# Tuning a minibinder against a YdeI/OmpD-associated protein

The target is a YdeI/OmpD-associated family protein from Bacilli, or possibly one domain of it.

Target sequence: MVHVEDLKQYLSKNGELLEKYNQLTFGYQKDWARYVYSAKRKETQEKRLLEMETVLGEGFKSMELYRQSKN

Starting binder, 75 residues: SVVRQWVDESITILTTSTNTDELIDAADEADYLAWKYGGDEDITTTITTTATTTTEIYRIYARILRRIRRKLDNQ

Predicted complex (target, then binder):
Amino acid sequence: MVHVEDLKQYLSKNGELLEKYNQLTFGYQKDWARYVYSAKRKETQEKRLLEMETVLGEGFKSMELYRQSKN
Amino acid sequence: SVVRQWVDESITILTTSTNTDELIDAADEADYLAWKYGGDEDITTTITTTATTTTEIYRIYARILRRIRRKLDNQ
Repeated sequence: MVHVEDLKQYLSKNGELLEKYNQLTFGYQKDWARYVYSAKRKETQEKRLLEMETVLGEGFKSMELYRQSKN
Repeated sequence: SVVRQWVDESITILTTSTNTDELIDAADEADYLAWKYGGDEDITTTITTTATTTTEIYRIYARILRRIRRKLDNQ
């Protein structure tokens, strides 16, 4: 919850990605926020933000689903 | 499973890498995996009460991930 709004603010630069994030259930939204902002280093957070953009842009709801599709 | 593979990759890095950036990233991934798949494990308390060095933190995360792997294998 705390960081879900931070992700929405970040994604606001790209309306298509923001819309895809908004269409996720709260559980998926919370998982993404935890994945990105629980990282201790800013460089890792930035890497995870870019990963999220890729995953959402390709139409997947989570990192796990994306990794499964690439198996 | 893809989660099992992700857990295995993280354990390997945490126990074999000498690259600090890899270790930090693997610990962050282990924290996420433990939060999502670890059940009732209190990861923060375990680390704050048992680790006195950075190396101990990596070992603790590897131990937690081995526990998760065992759970996944027993299902």

The site spans helices and a loop. It includes a basic stretch (target Lys40, Arg41 and Arg48), a mixed patch (target Asp31, Arg34 and Tyr35) and a helical face around target Glu64 and Arg67.

Each step swaps binder residues in the working design, the best so far. All structures, and all verdicts on binding, are computed rather than measured.

## Step 1: Asp25→Glu + Glu29→Lys + Tyr32→Trp

Can we make these swaps without losing binding?

Result: No, predicted binding drops sharply.

Binder Asp25 pairs with target Arg41 and Lys47, while binder Tyr32 rests against target Tyr35. The variant has no reliable pose. A lysine near target Arg48 may be repelled, but any of the three swaps could be responsible.

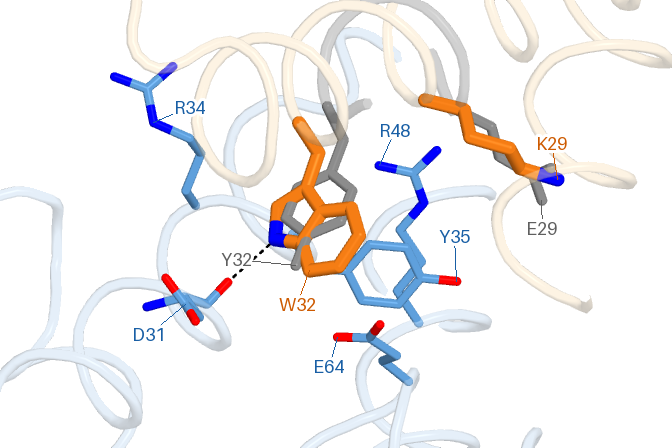
Tyr32→Trp and Glu29→Lys near target Tyr35 and Arg48, with old side chains gray, new ones orange and target residues blue. Throughout, dashed lines are the polar contacts of just the one model drawn; the text goes by what most predictions agree on, which may be fewer bonds.

## Step 2: Asp28→Glu

Is this good or bad for binding?

Result: Neither, by prediction, so Asp28 stays.

The longer acid keeps the hydrogen bond to target Lys40's backbone and adds one to target Arg41's. Meanwhile, binder Asp25 loses its bonds to target Arg41 and Thr44, so gains and losses may cancel.

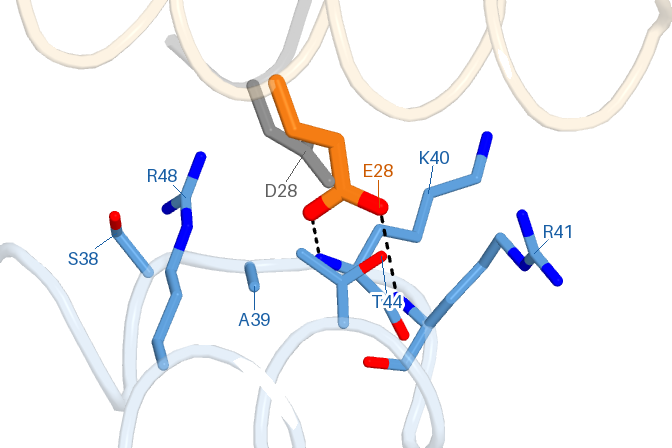
Asp28→Glu beside target Ala39, Lys40, Arg41 and Thr44.

## Step 3: Asp28→Trp + Glu29→Trp

Does this variant outperform the working design?

Result: No, it is predicted to underperform.

Two bulky rings replace acids on binder helix 2, and the model cannot settle on a placement. Tryptophan probably cannot reproduce the hydrogen bond from binder Asp28 to the target loop.

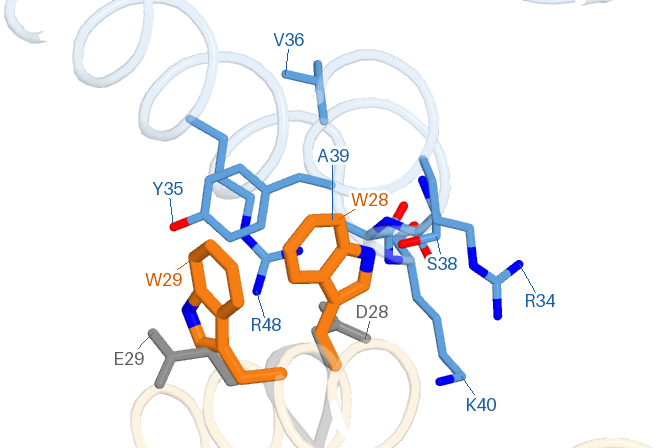
Asp28→Trp + Glu29→Trp overlaid on the earlier pose, near target Tyr35, Lys40 and Arg48.

## Step 4: Asp28→Phe

What happens to binding?

Result: A predicted reduction.

Changing binder Asp28 alone is enough to leave the docking uncertain. Phenylalanine's ring cannot replace the hydrogen bond to target Lys40's backbone, suggesting that this loop needs a polar partner.

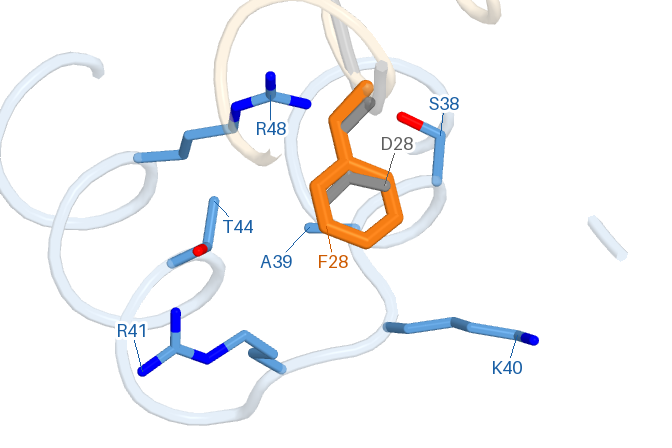
Asp28→Phe beside target Ala39, Lys40 and Arg41.

## Step 5: Trp6→Arg

Is this an upgrade?

Result: Yes, a predicted upgrade, and it joins the working design.

On binder helix 1, Trp6 lies against target Tyr35, Met63, Glu64 and Arg67. Arginine forms a salt bridge with target Glu64, though it sits near the like-charged Arg67. Binder Glu29 gains a bridge to target Arg48, while binder Glu9 and Asp25 lose theirs to target Arg67 and Lys47. The new pairings may outweigh those losses.

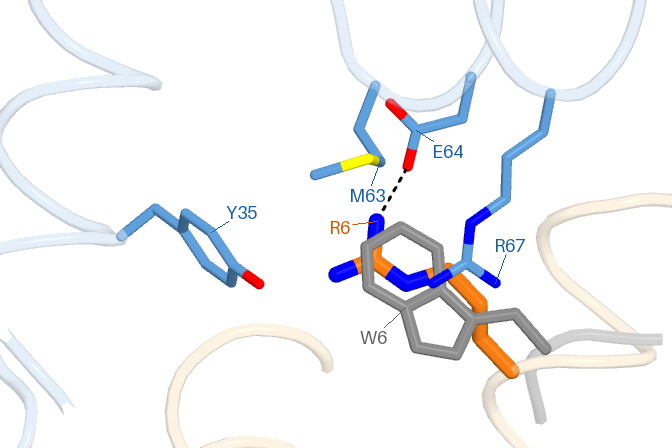
Trp6→Arg among target Tyr35, Met63, Glu64 and Arg67.

## Step 6: Trp35→Ile + Lys36→Arg

Can we order this pair without worrying about binding?

Result: No, binding is expected to fall steeply.

Binder Trp35 covers target Asp31 and Arg34, and binder Lys36 pairs with that same aspartate. No dependable pose remains afterward. Losing the broad ring or reshaping the positive charge could each spoil the fit.

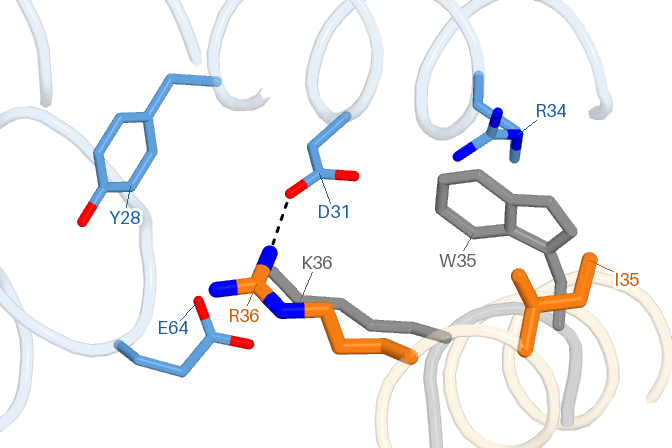
Trp35→Ile + Lys36→Arg near target Asp31, Arg34 and Glu64.

## Step 7: Ser10→Ala + Ile43→Ala

Good or bad for binding?

Result: Good, in the prediction, and both swaps carry forward.

Neither binder position, 10 in helix 1 or 43 in a loop, steadily touches the target before or after, so contacts do not explain the gain. Alanine's preference for helices might help at position 10.

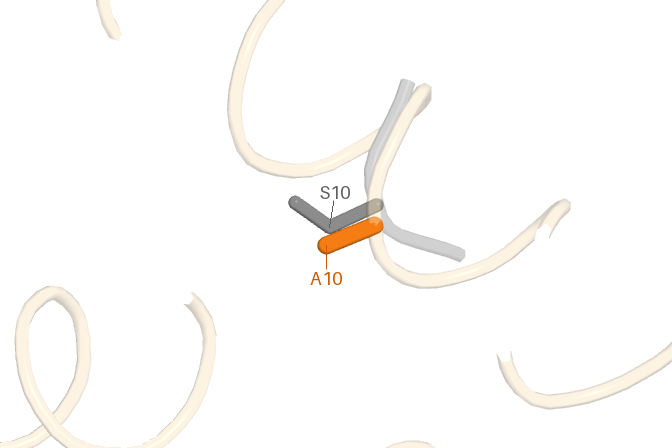
Ser10→Ala, with no target residue close enough to draw.

## Step 8: Arg6→Lys + Asp28→Lys

Does this pair beat the working design?

Result: No, its computed binding falls far short.

Binder Arg6 pairs with target Glu64, and binder Asp28 now pairs with target Lys40. The variant cannot be placed reliably. Position 6 keeps its charge, so the reversal at 28, facing a basic loop, is the likelier cause.

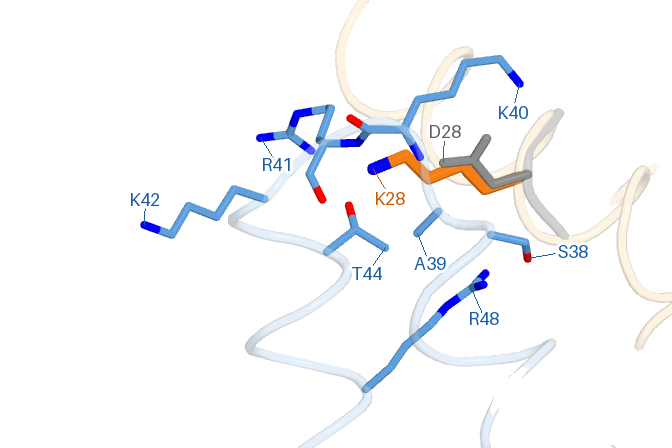
Asp28→Lys overlaid on the earlier pose, near target Lys40, Arg41 and Lys42.

## Step 9: Arg6→Trp + Thr20→Glu + Asp31→Asn

How does binding respond?

Result: With a modelled decline.

Binder Trp6 regains packing against target Met63 and Glu64, and position 20 stays off the interface. Neutralizing binder Asp31 reduces its salt bridge with target Arg34 to a glancing touch, and binder Asp25 loses its bridge to target Arg41. Those lost charge pairs may explain the decline.

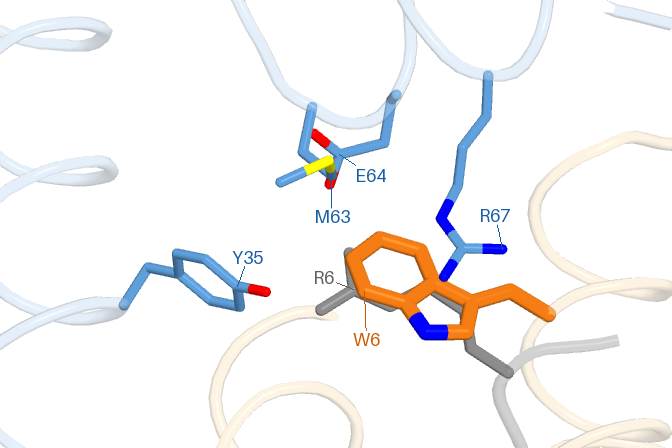
Arg6→Trp near target Met63, Glu64 and Arg67.

## Step 10: Val2→Thr + Ile24→Asp + Glu29→Asp

Is this trio an upgrade?

Result: No, a large predicted downgrade.

Binder Val2 leans on target Glu64, Arg67 and Gln68, and binder Ile24 on target Arg41. Both turn polar, while the acid facing target Arg48 shortens. The pose becomes uncertain, and the three effects cannot be separated.

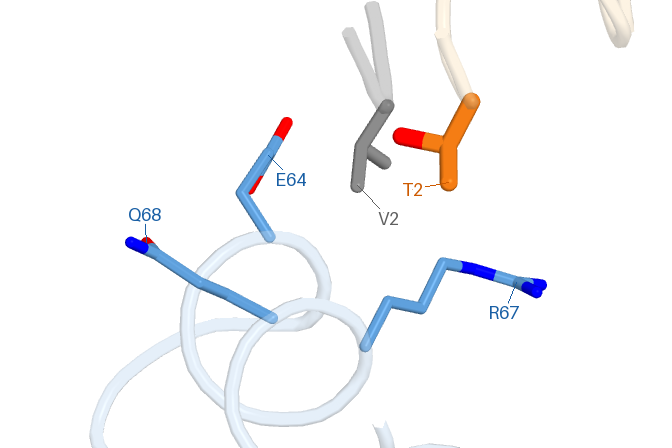
Val2→Thr beside target Glu64, Arg67 and Gln68.

## Step 11: Glu29→Gln + Ile57→Lys

Can we make these swaps without sacrificing binding?

Result: Yes, binding is expected to improve, and both are kept.

Binder Gln29 trades a salt bridge with target Arg48 for a hydrogen bond. Binder Asp28 and Tyr32 gain packing against target Ser38 and Arg34 respectively, though binder Arg6 loses its bridge to target Glu64. Helix 2 may sit more snugly, but Lys57, off the interface on binder helix 4, could also contribute.

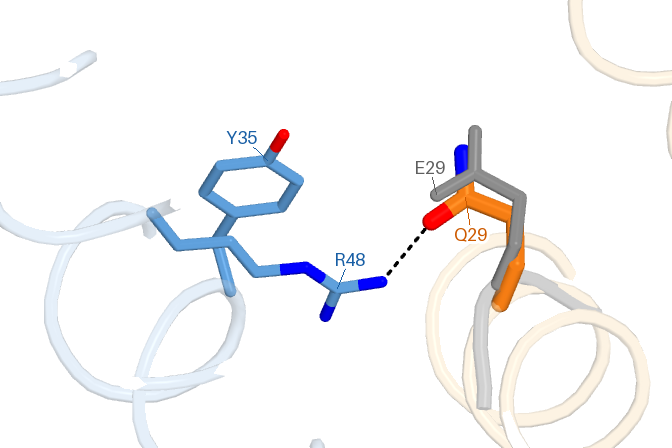
Glu29→Gln near target Tyr35 and Arg48.

## Step 12: Asp21→Lys + Tyr37→His

Is this pair good or bad for binding?

Result: Very bad, according to the prediction.

Binder Asp21 forms a salt bridge with target Arg41, and binder Tyr37 hydrogen-bonds to target Glu64. Neither replacement holds a steady contact, which plausibly loosens both ends of helix 2.

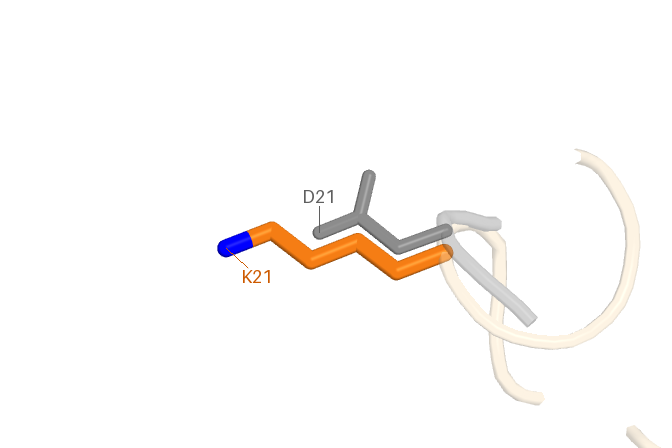
Asp21→Lys, with the old binder overlaid on the new pose and no target residue close enough to draw.

## Step 13: Val3→Ile + Ile24→Leu

Does this variant outdo the working design?

Result: No, it is predicted to do far worse.

Binder Val3 only grazes target Glu64, while binder Ile24 rests on target Arg41. Both stay hydrophobic, yet no convincing pose emerges. Side-chain shape may matter, but the contacts do not explain so large a loss.

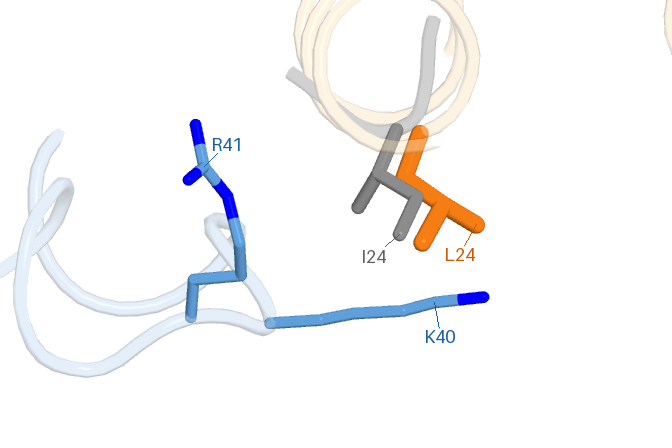
Ile24→Leu beside target Lys40 and Arg41.

## Step 14: Gln29→Asp

What is the outcome for binding?

Result: A large computed reduction.

Aspartate restores a salt bridge to target Arg48, and binder Arg6 pairs with target Glu64 again, but binder Asp28 loses its packing against target Ser38. Perhaps the short acid pulls helix 2 out of position. Extra salt bridges do not guarantee a better design.

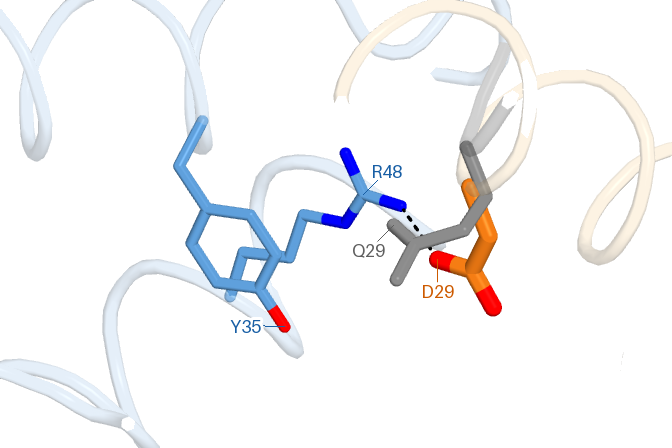
Gln29→Asp near target Tyr35 and Arg48.

## Step 15: Asp25→Asn + Asp28→Lys

Do these swaps make an upgrade?

Result: No, a severe downgrade in predicted binding.

These binder acids pair with target Arg41 and Lys40 respectively. Neutralizing one and reversing the other leaves no trustworthy pose, consistent with the loop favoring negative charge.

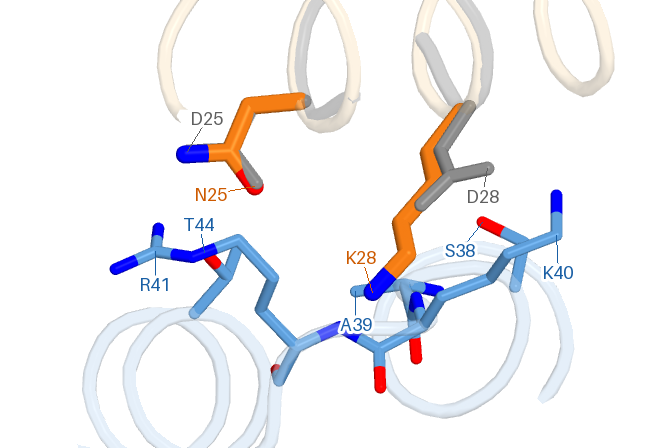
Asp25→Asn + Asp28→Lys overlaid on the earlier pose, near target Lys40, Arg41 and Thr44.

## Step 16: Asp21→Glu + Tyr32→Phe

Can we order this variant and expect binding to hold?

Result: No, predicted binding plunges.

The binder acid facing target Arg41 lengthens, and binder Tyr32 loses the hydroxyl that now bonds to target Asp31. The docking becomes unreliable, suggesting that at least one of these polar contacts needs precise geometry.

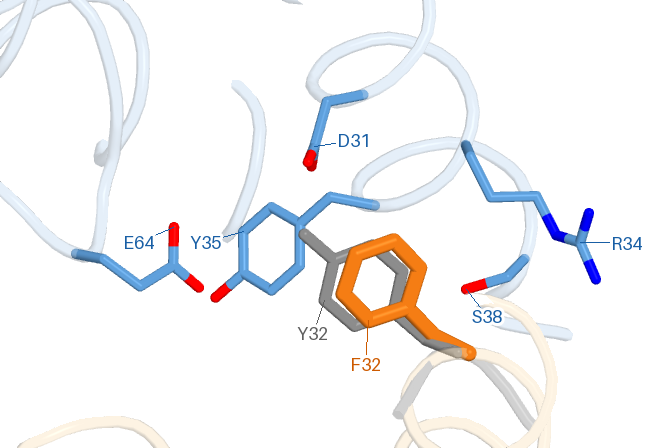
Tyr32→Phe overlaid on the earlier pose, near target Asp31, Arg34 and Tyr35.

## Step 17: Arg6→Trp + Val7→Ile + Ile60→Asn

Good or bad for binding?

Result: Good, as modelled, and all three are kept.

Binder Arg6, without its salt bridge since step 11, still sits beside positive target Arg67. Tryptophan removes that like charge and nestles against target Met63, Glu64 and Arg67. Binder Glu9 regains its bridge to target Arg67, and binder Tyr37 packs against target Glu64.

Binder positions 7 and 60 make no steady contact before or after. Still, tryptophan cannot take sole credit, since the same swap fares worse in different company in step 9.

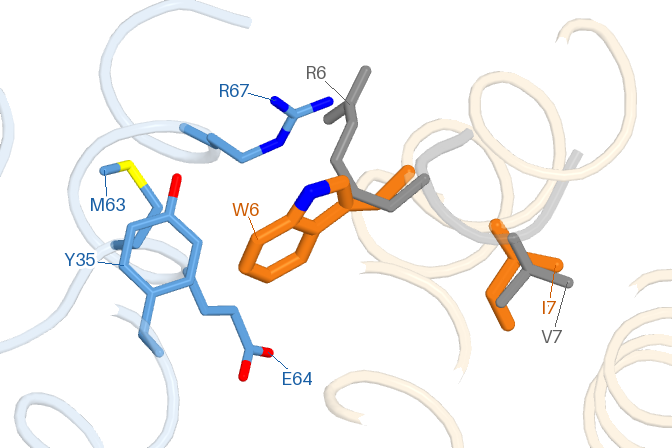
Arg6→Trp and Val7→Ile, with target Tyr35, Met63, Glu64 and Arg67.

## Step 18: Tyr32→Ala

Does this variant outperform the working design?

Result: No, it is predicted to trail by a wide margin.

Binder Tyr32 hydrogen-bonds to target Asp31 and lies across target Asp31, Arg34 and Tyr35. Alanine removes both ring and hydroxyl, and no clear pose survives, suggesting that this tyrosine is an anchor.

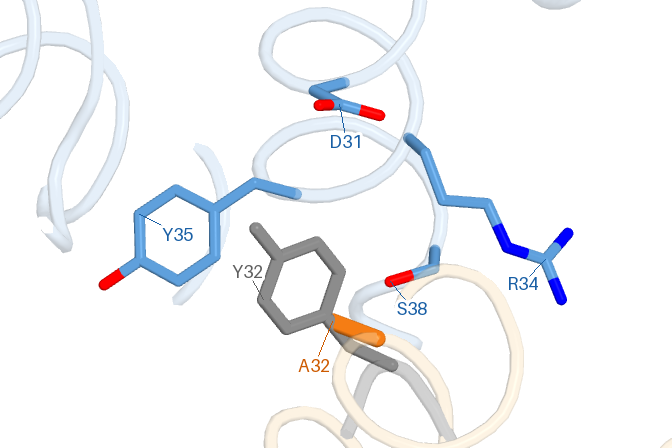
Tyr32→Ala beside target Asp31, Arg34, Tyr35 and Ser38.

## What this target wants

The best design comes from step 17 and is predicted to bind far better than the start. It carries Val7→Ile + Ser10→Ala + Glu29→Gln + Ile43→Ala + Ile57→Lys + Ile60→Asn.

Final sequence: SVVRQWIDEAITILTTSTNTDELIDAADQADYLAWKYGGDEDATTTITTTATTTTEKYRNYARILRRIRRKLDNQ

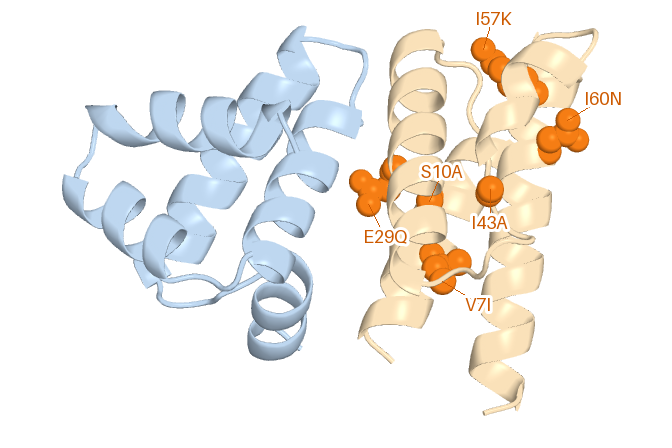
The final complex, with the target pale blue, the binder pale orange and side chains that differ from the start as orange spheres.

The predictions favor acids at binder positions 21, 25 and 28, facing target Lys40 and Arg41, with binder Ile24 packed alongside. Position 28 tolerates glutamate, but every variant with an aromatic or lysine there fares worse. Opposite target Arg48, glutamine at binder position 29 is strongly preferred to aspartate.

Against the mixed patch, they favor the rings of binder Tyr32 and Trp35, flanked by salt bridges from binder Asp31 and Lys36. Binder Val2, Trp6, Glu9 and Tyr37 cover the face around target Glu64 and Arg67, although position 6 can also suit arginine, depending on context.

The predictions argue against stripping the ring from binder Tyr32, placing positive charge opposite the basic loop, or assuming that conservative interface swaps are harmless. Most of the retained swaps lie away from the target, where there appears to be more room for change.